# Antibody substitutions at the surface of a DUF4258 protein

The starting design is an antibody Fv that sits across an acidic helix and the neighboring strands and loops of its target, a DUF4258 domain-containing protein.

Target sequence: MAIVERIKGSLKIIIWRRHARREAEDENISESMLEDALRKEFVLVEHYPQDPYGEGALVIVFIDGKPVHMVLSPRESLCYLVTVYVPDPARWDPTFTRRKRK

Starting design: VH: DVQLVESGGGLVQPGGSRKLSCSASGFTFSTAAMHWVRQAPEKGLEWVAYISRGGKSQYYADTVKGRFTISRDDPKNTLFLQMTSLRSEDTAMYYCVRLITLLGGADTQFWGQGTTLTVSS VL: DIVMTQATSSVPVTPGESVSISCRSSKSLERPDSPTRLYWFLQRPGQSPQLLIYRLSYRYSGVPDRFSGSGSGTAFTLTISRLEAEDVGVYYCMQLTQKPYTFGAGTKLELK

Here is the predicted structure of the unmutated complex.
Amino acid sequence: MAIVERIKGSLKIIIWRRHARREAEDENISESMLEDALRKEFVLVEHYPQDPYGEGALVIVFIDGKPVHMVLSPRESLCYLVTVYVPDPARWDPTFTRRKRK
Amino acid sequence: DVQLVESGGGLVQPGGSRKLSCSASGFTFSTAAMHWVRQAPEKGLEWVAYISRGGKSQYYADTVKGRFTISRDDPKNTLFLQMTSLRSEDTAMYYCVRLITLLGGADTQFWGQGTTLTVSS
Amino acid sequence: DIVMTQATSSVPVTPGESVSISCRSSKSLERPDSPTRLYWFLQRPGQSPQLLIYRLSYRYSGVPDRFSGSGSGTAFTLTISRLEAEDVGVYYCMQLTQKPYTFGAGTKLELK
Repeated sequence: MAIVERIKGSLKIIIWRRHARREAEDENISESMLEDALRKEFVLVEHYPQDPYGEGALVIVFIDGKPVHMVLSPRESLCYLVTVYVPDPARWDPTFTRRKRK
Repeated sequence: DVQLVESGGGLVQPGGSRKLSCSASGFTFSTAAMHWVRQAPEKGLEWVAYISRGGKSQYYADTVKGRFTISRDDPKNTLFLQMTSLRSEDTAMYYCVRLITLLGGADTQFWGQGTTLTVSS
Repeated sequence: DIVMTQATSSVPVTPGESVSISCRSSKSLERPDSPTRLYWFLQRPGQSPQLLIYRLSYRYSGVPDRFSGSGSGTAFTLTISRLEAEDVGVYYCMQLTQKPYTFGAGTKLELK
């Protein structure tokens, strides 16, 4: 099953890692707004099939037109939200889906 | 027009207590994380305390931890700093601050004019 | 706690010159794929501090382009090109990477 479909099936219960919660707080991002955006529509940015702690992915959502990156680690019935950040336009292309070369 | 107006400063004896208030207007106070920053006479800036939107999280500088409590009353658009066990080192101008906390990080910041606390015997 | 160090406390300046102000952190402020949360403020005499540079290198709204921020890791620089008399005051760096948030001690620019 493709990682996107695994993520979609895992979003009923989202478990925030402490680091992700602190990062969202520091960016003044509402947890409920982020979860609602994620459940509505996200785009796969990078796939991490070989992560030591399980398969994961970097995804993007938009909140009020601004990009938010998240690292997700789906399990069968729940999804860990591992990290949250606002991507740096100096390091990402204009769609925030591909890294800029140095 | 965004305004942050601090009050409650003045002269206090060492060991005493004081509660500072900050009245906010011109923005949706309940959606903003808020800070206290202080500046001792002829000294630099010191971050003192943080409270998250909704008030779920509070953090303090080590110099005030255990003595100061930050709180908010969102229906009244008011931020507070309850100070106890005051020391002469707490003498400073205290600023109420909305730092950059929106998505993208930096669209707005606002500082009040400050209120002066003097801790002296 | 992350200690922010501004080694120079005062710099005499002349309008028209270029000036650089240094700031160091006791711990790297680098984060993979996210902006460095390093900020610069100016406090003019008798005024509240005002934001100049956010997230290392981005100018706040209304800040002239003669102000620029740079650096990485633990070493950061604010550069003012073609300095104007109104640029005098005390400049503070601040990290918002890790609570407790911390300022540098400040660097005062004053006219010669």

All structures and binding outcomes here are computed predictions, with no affinity measurements behind them. The prefixes H: and L: mark the antibody's heavy and light chains, each numbered sequentially; unprefixed residues belong to the target.

The light chain meets the helix with positive charges: L:Arg31, L:Arg37, L:Arg55 and L:Lys99 form salt bridges among Glu23, Asp26 and Glu27. CDR-L1 also reaches Tyr85, Asp88, Arg91 and Arg99. On the heavy side, CDR-H2 contacts Glu25 and Asn28, while H:Leu103 in CDR-H3 lies against Ile29, Ile63, Lys66 and Val68.

Each mutant is compared with the parent sequence, meaning the best design so far.

## 1. H:S57A/L:D33Q

H:Ser57 in CDR-H2 hydrogen-bonds to Glu25. L:Asp33 in CDR-L1 rests against Tyr85 and forms a salt bridge with Arg99. Predicted binding is essentially unchanged, and the parent sequence stays.

The alanine only grazes Glu25, and H:Tyr50 and H:Ser52 also lose their packing there. The glutamine packs against Tyr85 and Trp92, hydrogen-bonds to Trp92 and Arg99, and makes a backbone bond with Asp88. Light-chain gains may offset heavy-chain losses.

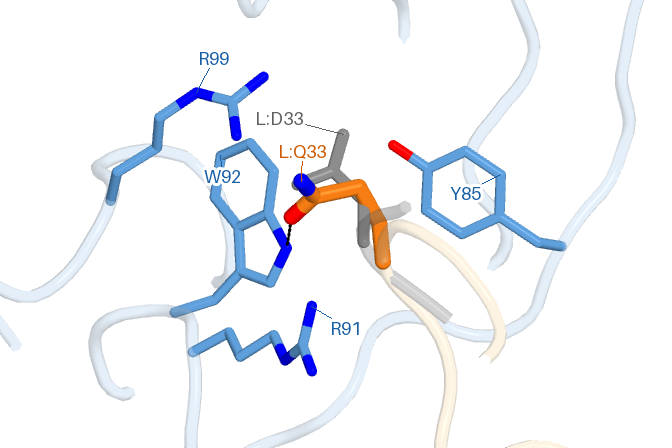
L:D33Q beside Tyr85, Arg91, Trp92 and Arg99, with the old side chain gray, the new one orange and target residues blue. Only one of the repeated predictions is pictured each time, with dashes for its possible hydrogen bonds; the text goes by what most predictions agree on, which may be fewer bonds.

## 2. L:P35V/L:Y101L

L:Pro35 in CDR-L1 lies against Asp88, and L:Tyr101 in CDR-L3 brushes Asp26. Computed binding goes down sharply, so both substitutions are discarded.

The mutant has no reliable docked structure. Valine might alter the loop's shape, or leucine might suit the acidic surface less well than a hydroxyl-bearing ring, but the effects cannot be separated.

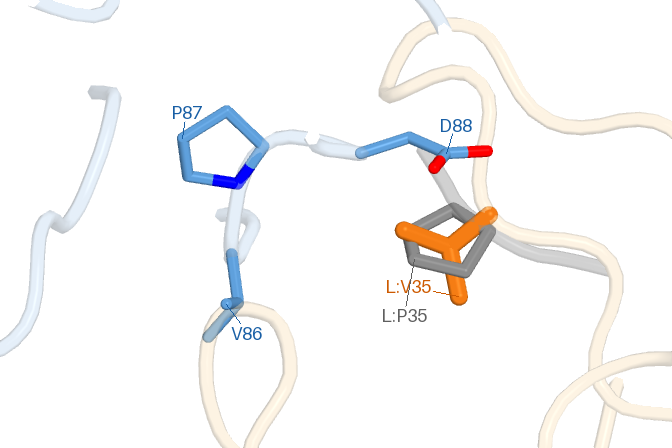
L:P35V overlaid on the parent's pose, near Val86, Pro87 and Asp88.

## 3. H:A33G/H:L102I/H:G104R/L:S34N

The heavy-chain residues make only light contact: H:Ala33 with Asn28, H:Leu102 with Glu27, and H:Gly104 with Lys66 and Val86. L:Ser34 packs against Tyr85. This mutant underperforms in silico and is dropped.

Its position on the target is uncertain. An arginine near Lys66 could be repelled, and asparagine could crowd Tyr85, though any of the substitutions may be responsible.

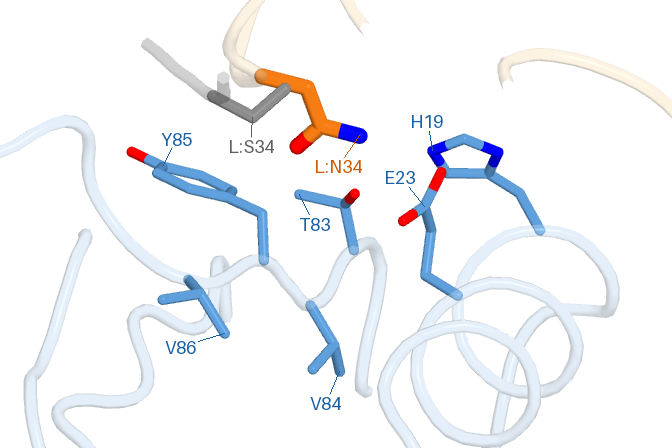
L:S34N among His19, Glu23, Tyr85 and Val86.

## 4. L:K99V

L:Lys99 in CDR-L3 forms a salt bridge with Asp26. The predicted effect is strongly negative, and the lysine stays.

No dependable binding mode emerges. Valine has neither the reach nor the charge to pair with Asp26, so this lone substitution suggests that the salt bridge helps anchor the antibody.

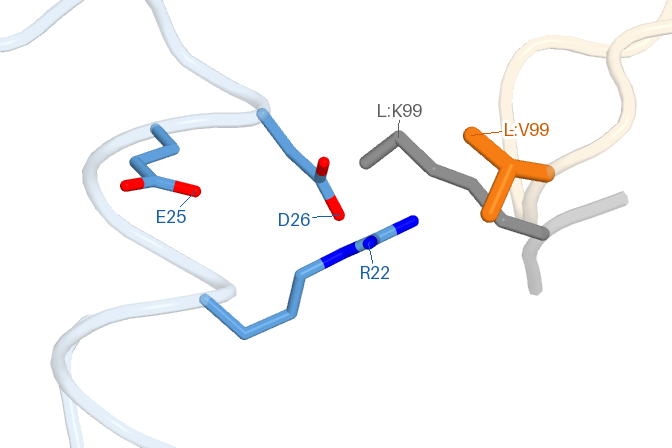
L:K99V near Arg22, Glu25 and Asp26.

## 5. H:G105H/L:S34V

H:Gly105 in CDR-H3 has no consistent target contact, while L:Ser34 sits against Tyr85. The mutant is predicted to bind worse and is set aside.

The complex cannot be placed with confidence. A second replacement of L:Ser34 has now accompanied a decline, hinting that a small polar side chain fits here, although histidine could also restrict the glycine-containing CDR-H3.

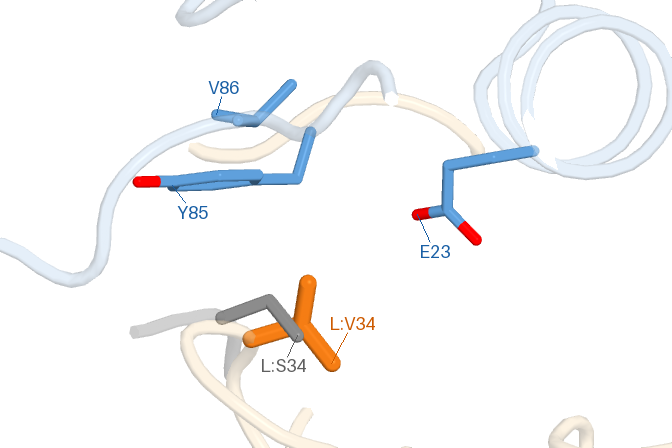
L:S34V near Glu23, Tyr85 and Val86.

## 6. H:L102S

H:Leu102 in CDR-H3 makes only glancing contact with Glu27. Computed binding goes up, and this mutant becomes the parent sequence.

The serine merely brushes Lys66, so direct contacts do not explain the gain. A smaller, polar side chain may sit more comfortably among these charged residues than a hydrophobic leucine.

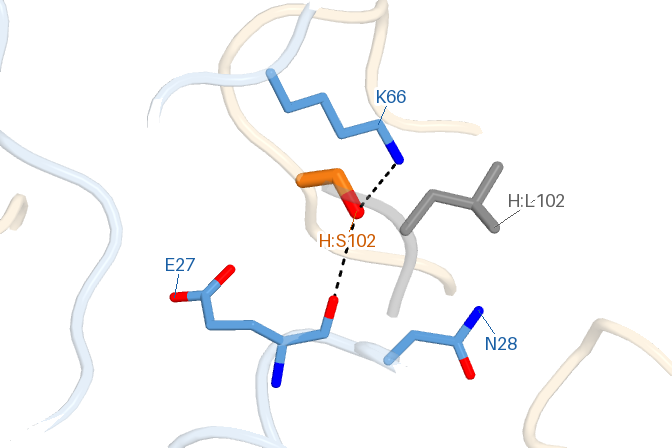
H:L102S near Glu27, Asn28 and Lys66.

## 7. H:R53G/H:G105D

H:Arg53 in CDR-H2 hydrogen-bonds to the Asn28 backbone and packs against Asn28 and Ser30. H:Gly105 now grazes Lys66. Predicted binding is greatly reduced, and neither substitution is kept.

No trustworthy pose results. Glycine cannot reproduce the arginine's hold on the loop following the helix, a plausible cause, but the added aspartate may also contribute.

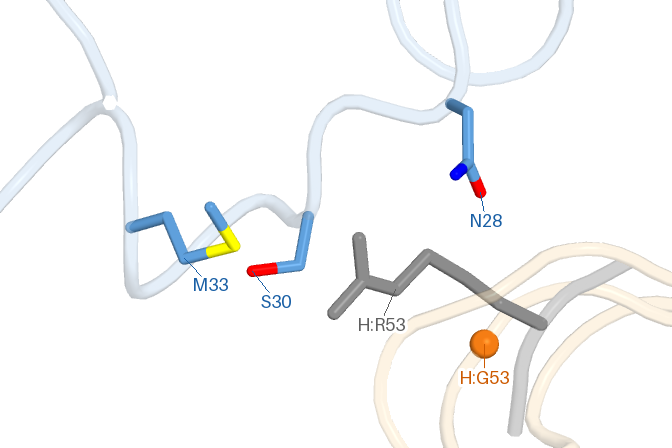
H:R53G near Asn28, Ser30 and Met33.

## 8. H:G104T/L:D33Y

H:Gly104 lightly touches Gly65 and Lys66. L:Asp33 packs against Tyr85, pairs with Arg99 and makes a backbone bond with Asp88. The mutant is predicted to bind much worse, leaving the parent sequence in place.

Its docking is unresolved. Threonine might hinder a CDR-H3 turn that glycine permits, while tyrosine exchanges a charge for bulk; this pairing cannot show which matters.

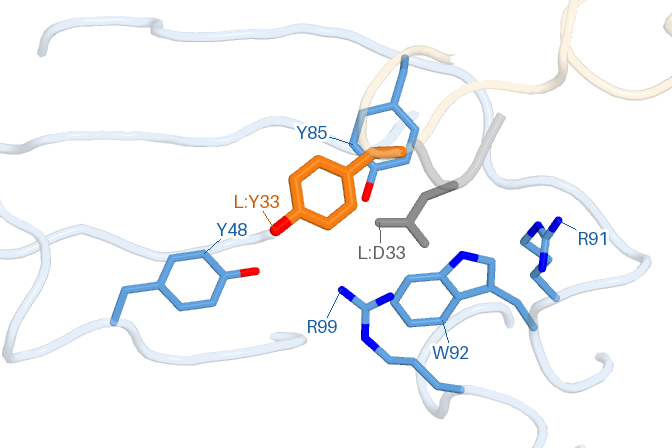
L:D33Y among Tyr48, Tyr85, Arg91, Trp92 and Arg99.

## 9. H:S57R/H:S102T/H:L103F/L:Y58E

H:Ser57 hydrogen-bonds to Glu25. The other contacts are faint in the current parent: H:Ser102 with Lys66, H:Leu103 with Lys66 and Val86, and L:Tyr58 in CDR-L2 with Asp88 and Pro89. The mutant outperforms in silico, and all four substitutions are carried forward.

H:Phe103 nestles against Glu27, Ile29, Ile63, Lys66, Val68 and Val86, while its backbone bonds to Glu27 and Asn28. H:Thr102 hydrogen-bonds to Glu27, packs against Val86 and binds Lys66 through its backbone. H:Arg57 forms a salt bridge with Glu25, despite approaching the like-charged Arg21, and L:Glu58 makes no lasting contact. Elsewhere, L:Tyr101 gains a hydrogen bond to Asp26.

A better-seated CDR-H3, with an aromatic ring covering a largely hydrophobic patch, is a likely explanation, but the credit belongs to the set.

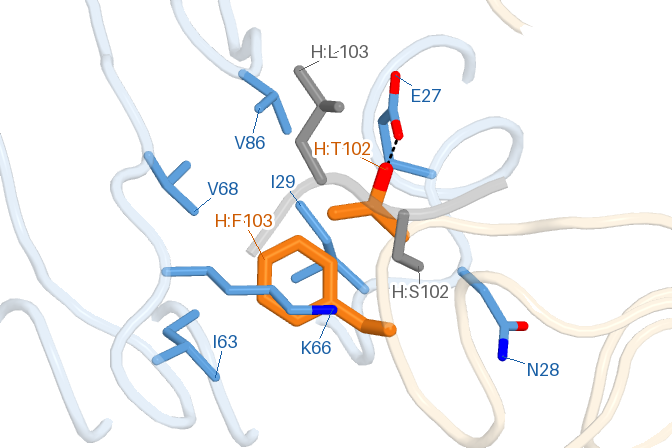
H:L103F/H:S102T among Glu27, Asn28, Ile29, Ile63, Lys66, Val68 and Val86, with the old binder overlaid on the new pose.

## 10. L:D33Y/L:P35S

L:Asp33 now packs against both Tyr85 and Trp92, retaining its Arg99 salt bridge and Asp88 backbone bond. L:Pro35 rests on Asp88. The predicted effect is positive, making this the new parent sequence.

L:Tyr33 lies against Tyr85, Trp92 and Arg99, hydrogen-bonds to Arg99, and makes backbone bonds with Asp88 and Trp92. L:Ser35 only skims Val86 and Asp88. The ring appears to suit these aromatic neighbors, and serine may let the loop adjust around it.

Because mutant 8 also contains L:D33Y, that earlier decline probably reflects H:G104T or the different surrounding sequence. Likewise, proline at L:35 is evidently dispensable in this setting.

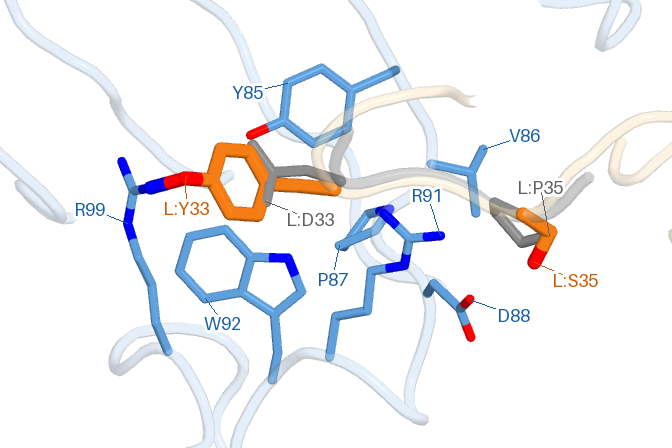
L:D33Y/L:P35S beside Tyr85, Val86, Asp88, Arg91, Trp92 and Arg99.

## 11. L:S34G

L:Ser34 packs against Tyr85 and now hydrogen-bonds to the Val86 backbone. Predicted binding is reduced, so the serine is retained.

Glycine makes only marginal contact with Tyr85, Val86 and Arg91. Its neighbor L:Tyr33 picks up Thr83 but loses its Trp92 contacts and its backbone bond with Asp88. The serine hydroxyl probably holds the loop in register, consistent with the declines in the mutants carrying asparagine or valine here.

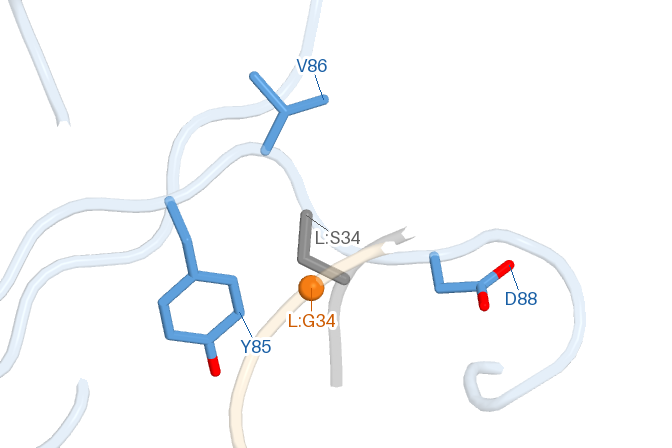
L:S34G near Tyr85, Val86 and Asp88.

## 12. L:R37Y

L:Arg37 in CDR-L1 forms salt bridges with Glu23, Asp26 and Glu27, also packing against the latter two. Computed binding falls steeply, and the substitution is rejected.

The mutant finds no convincing position on the target. Arginine can share its positive charge and hydrogen-bond donors among clustered carboxylates, whereas neutral tyrosine presumably leaves their charge uncompensated.

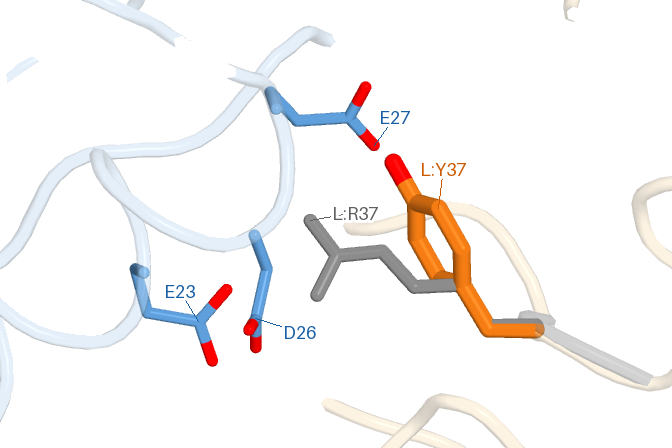
L:R37Y overlaid on the parent's pose, facing Glu23, Asp26 and Glu27.

## 13. H:F103L/L:E58Y

Both substitutions restore starting residues. H:Phe103 packs against Ile29, Ile63, Lys66 and Val68, with backbone bonds to Glu27 and Asn28; L:Glu58 has no persistent contact. The mutant underperforms badly in silico, and the parent sequence stands.

The leucine leaves the patch for Val86 and Pro89. L:Tyr58 packs against Pro89 and hydrogen-bonds to Asp88 and the Ala90 backbone, but CDR-H2 loses contacts with Glu25 and Glu31. The antibody appears to shift, and the new contacts do not compensate. Leucine reaches the patch in the starting design, so phenylalanine may simply hold it more reliably, though the tyrosine could also drive the shift.

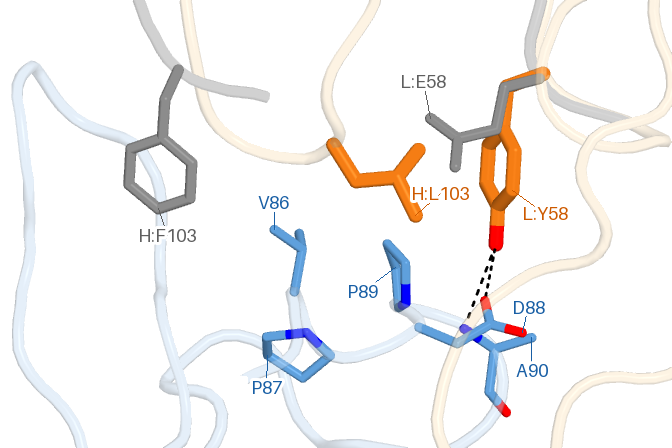
H:F103L/L:E58Y near Val86, Pro87, Asp88, Pro89 and Ala90, with the old binder overlaid on the new pose.

## 14. H:T102G

H:Thr102 packs against Glu27 and Val86, hydrogen-bonds to Glu27, and makes backbone bonds with Glu27 and Lys66. The predicted effect is strongly negative, so threonine stays.

Glycine keeps only a faint contact with Glu27. Although L:Arg31 gains a salt bridge to that residue, H:Arg53 loses its bond to Asn28 and H:Arg57 its pairing with Glu31. Together with serine's advantage over leucine, this suggests that a small hydroxyl-bearing side chain steadies CDR-H3, whereas glycine leaves it too loose.

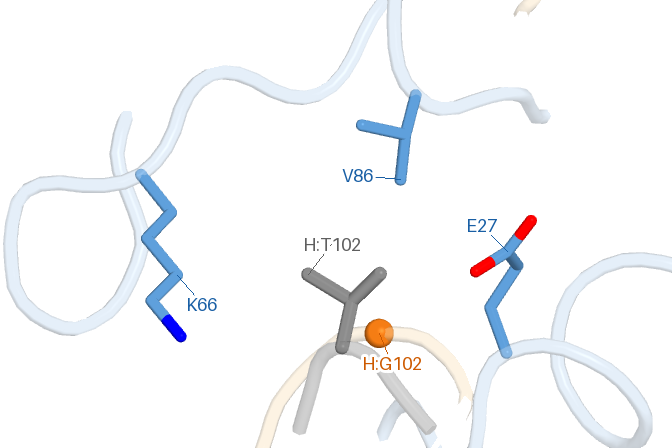
H:T102G near Glu27, Lys66 and Val86.

## 15. H:A33G/H:I100T/H:F103W/L:P32R

H:Ala33 grazes Asn28, H:Ile100 has no regular target contact, and H:Phe103 occupies the patch around Ile63 and Val68. The L:Pro32 backbone hydrogen-bonds to Arg91. This mutant is predicted to bind far worse and is not carried forward.

No credible complex is obtained. Tryptophan may be too large for the patch, and the new arginine may repel Arg91, but none of these substitutions is tested alone.

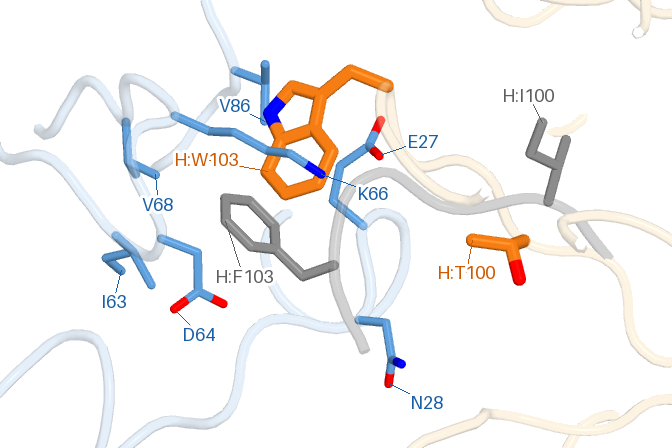
H:F103W/H:I100T overlaid on the parent's pose, near Glu27, Asn28, Ile63, Lys66, Val68 and Val86.

## 16. L:R55T

L:Arg55 in CDR-L2 forms a salt bridge with Glu27. Computed binding goes down, and the arginine is kept.

Threonine makes no sustained target contact. The heavy chain also readjusts, with H:Ser52 gaining packing against Glu25 and H:Arg57 losing Arg21 and Glu31. The short, neutral side chain probably costs the antibody part of its electrostatic hold on the helix.

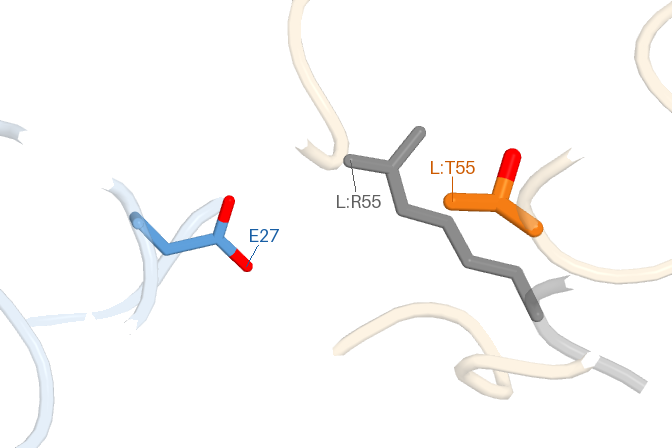
L:R55T beside Glu27.

## The resulting design and what the target favors

Mutant 10 is the best overall, differing from the start by H:S57R/H:L102T/H:L103F/L:D33Y/L:P35S/L:Y58E. It is predicted to bind far better than the starting design, although its modelled interface carries only moderate confidence.

Final design: VH: DVQLVESGGGLVQPGGSRKLSCSASGFTFSTAAMHWVRQAPEKGLEWVAYISRGGKRQYYADTVKGRFTISRDDPKNTLFLQMTSLRSEDTAMYYCVRLITTFGGADTQFWGQGTTLTVSS VL: DIVMTQATSSVPVTPGESVSISCRSSKSLERPYSSTRLYWFLQRPGQSPQLLIYRLSERYSGVPDRFSGSGSGTAFTLTISRLEAEDVGVYYCMQLTQKPYTFGAGTKLELK

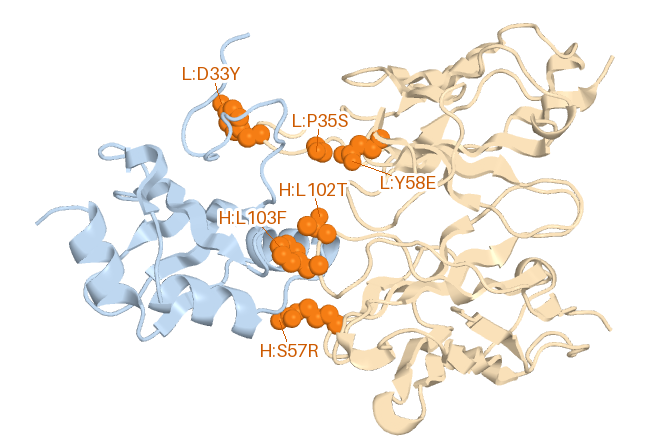
The final complex, with the target pale blue, the binder pale orange and the side chains that differ from the start as orange spheres.

The predictions favor long, positively charged side chains facing Glu23, Asp26 and Glu27. L:Arg37, L:Lys99 and L:Arg55 have the firmest support, since replacing each alone lowers computed binding. H:Arg53 at Asn28 and H:Arg57 at Glu25 and Glu31 extend the interface, though neither is tested in isolation.

They also favor aromatic rings in two places: phenylalanine at H:103 against Ile29, Ile63, Lys66 and Val68, and tyrosine at L:33 against Tyr85, Trp92 and Arg99. Both enter alongside other substitutions, so their individual contributions remain inferred. Next to each ring, a small hydroxyl-bearing residue is preferred, with H:Thr102 bonding to Glu27 and L:Ser34 to the Val86 backbone.

On this computed evidence, avoid removing the positive charges that face the acidic helix or trimming H:102 or L:34 to glycine. Replacing H:Gly104 or H:Gly105, or enlarging H:103 to tryptophan, also calls for caution, although those changes appear only in combinations.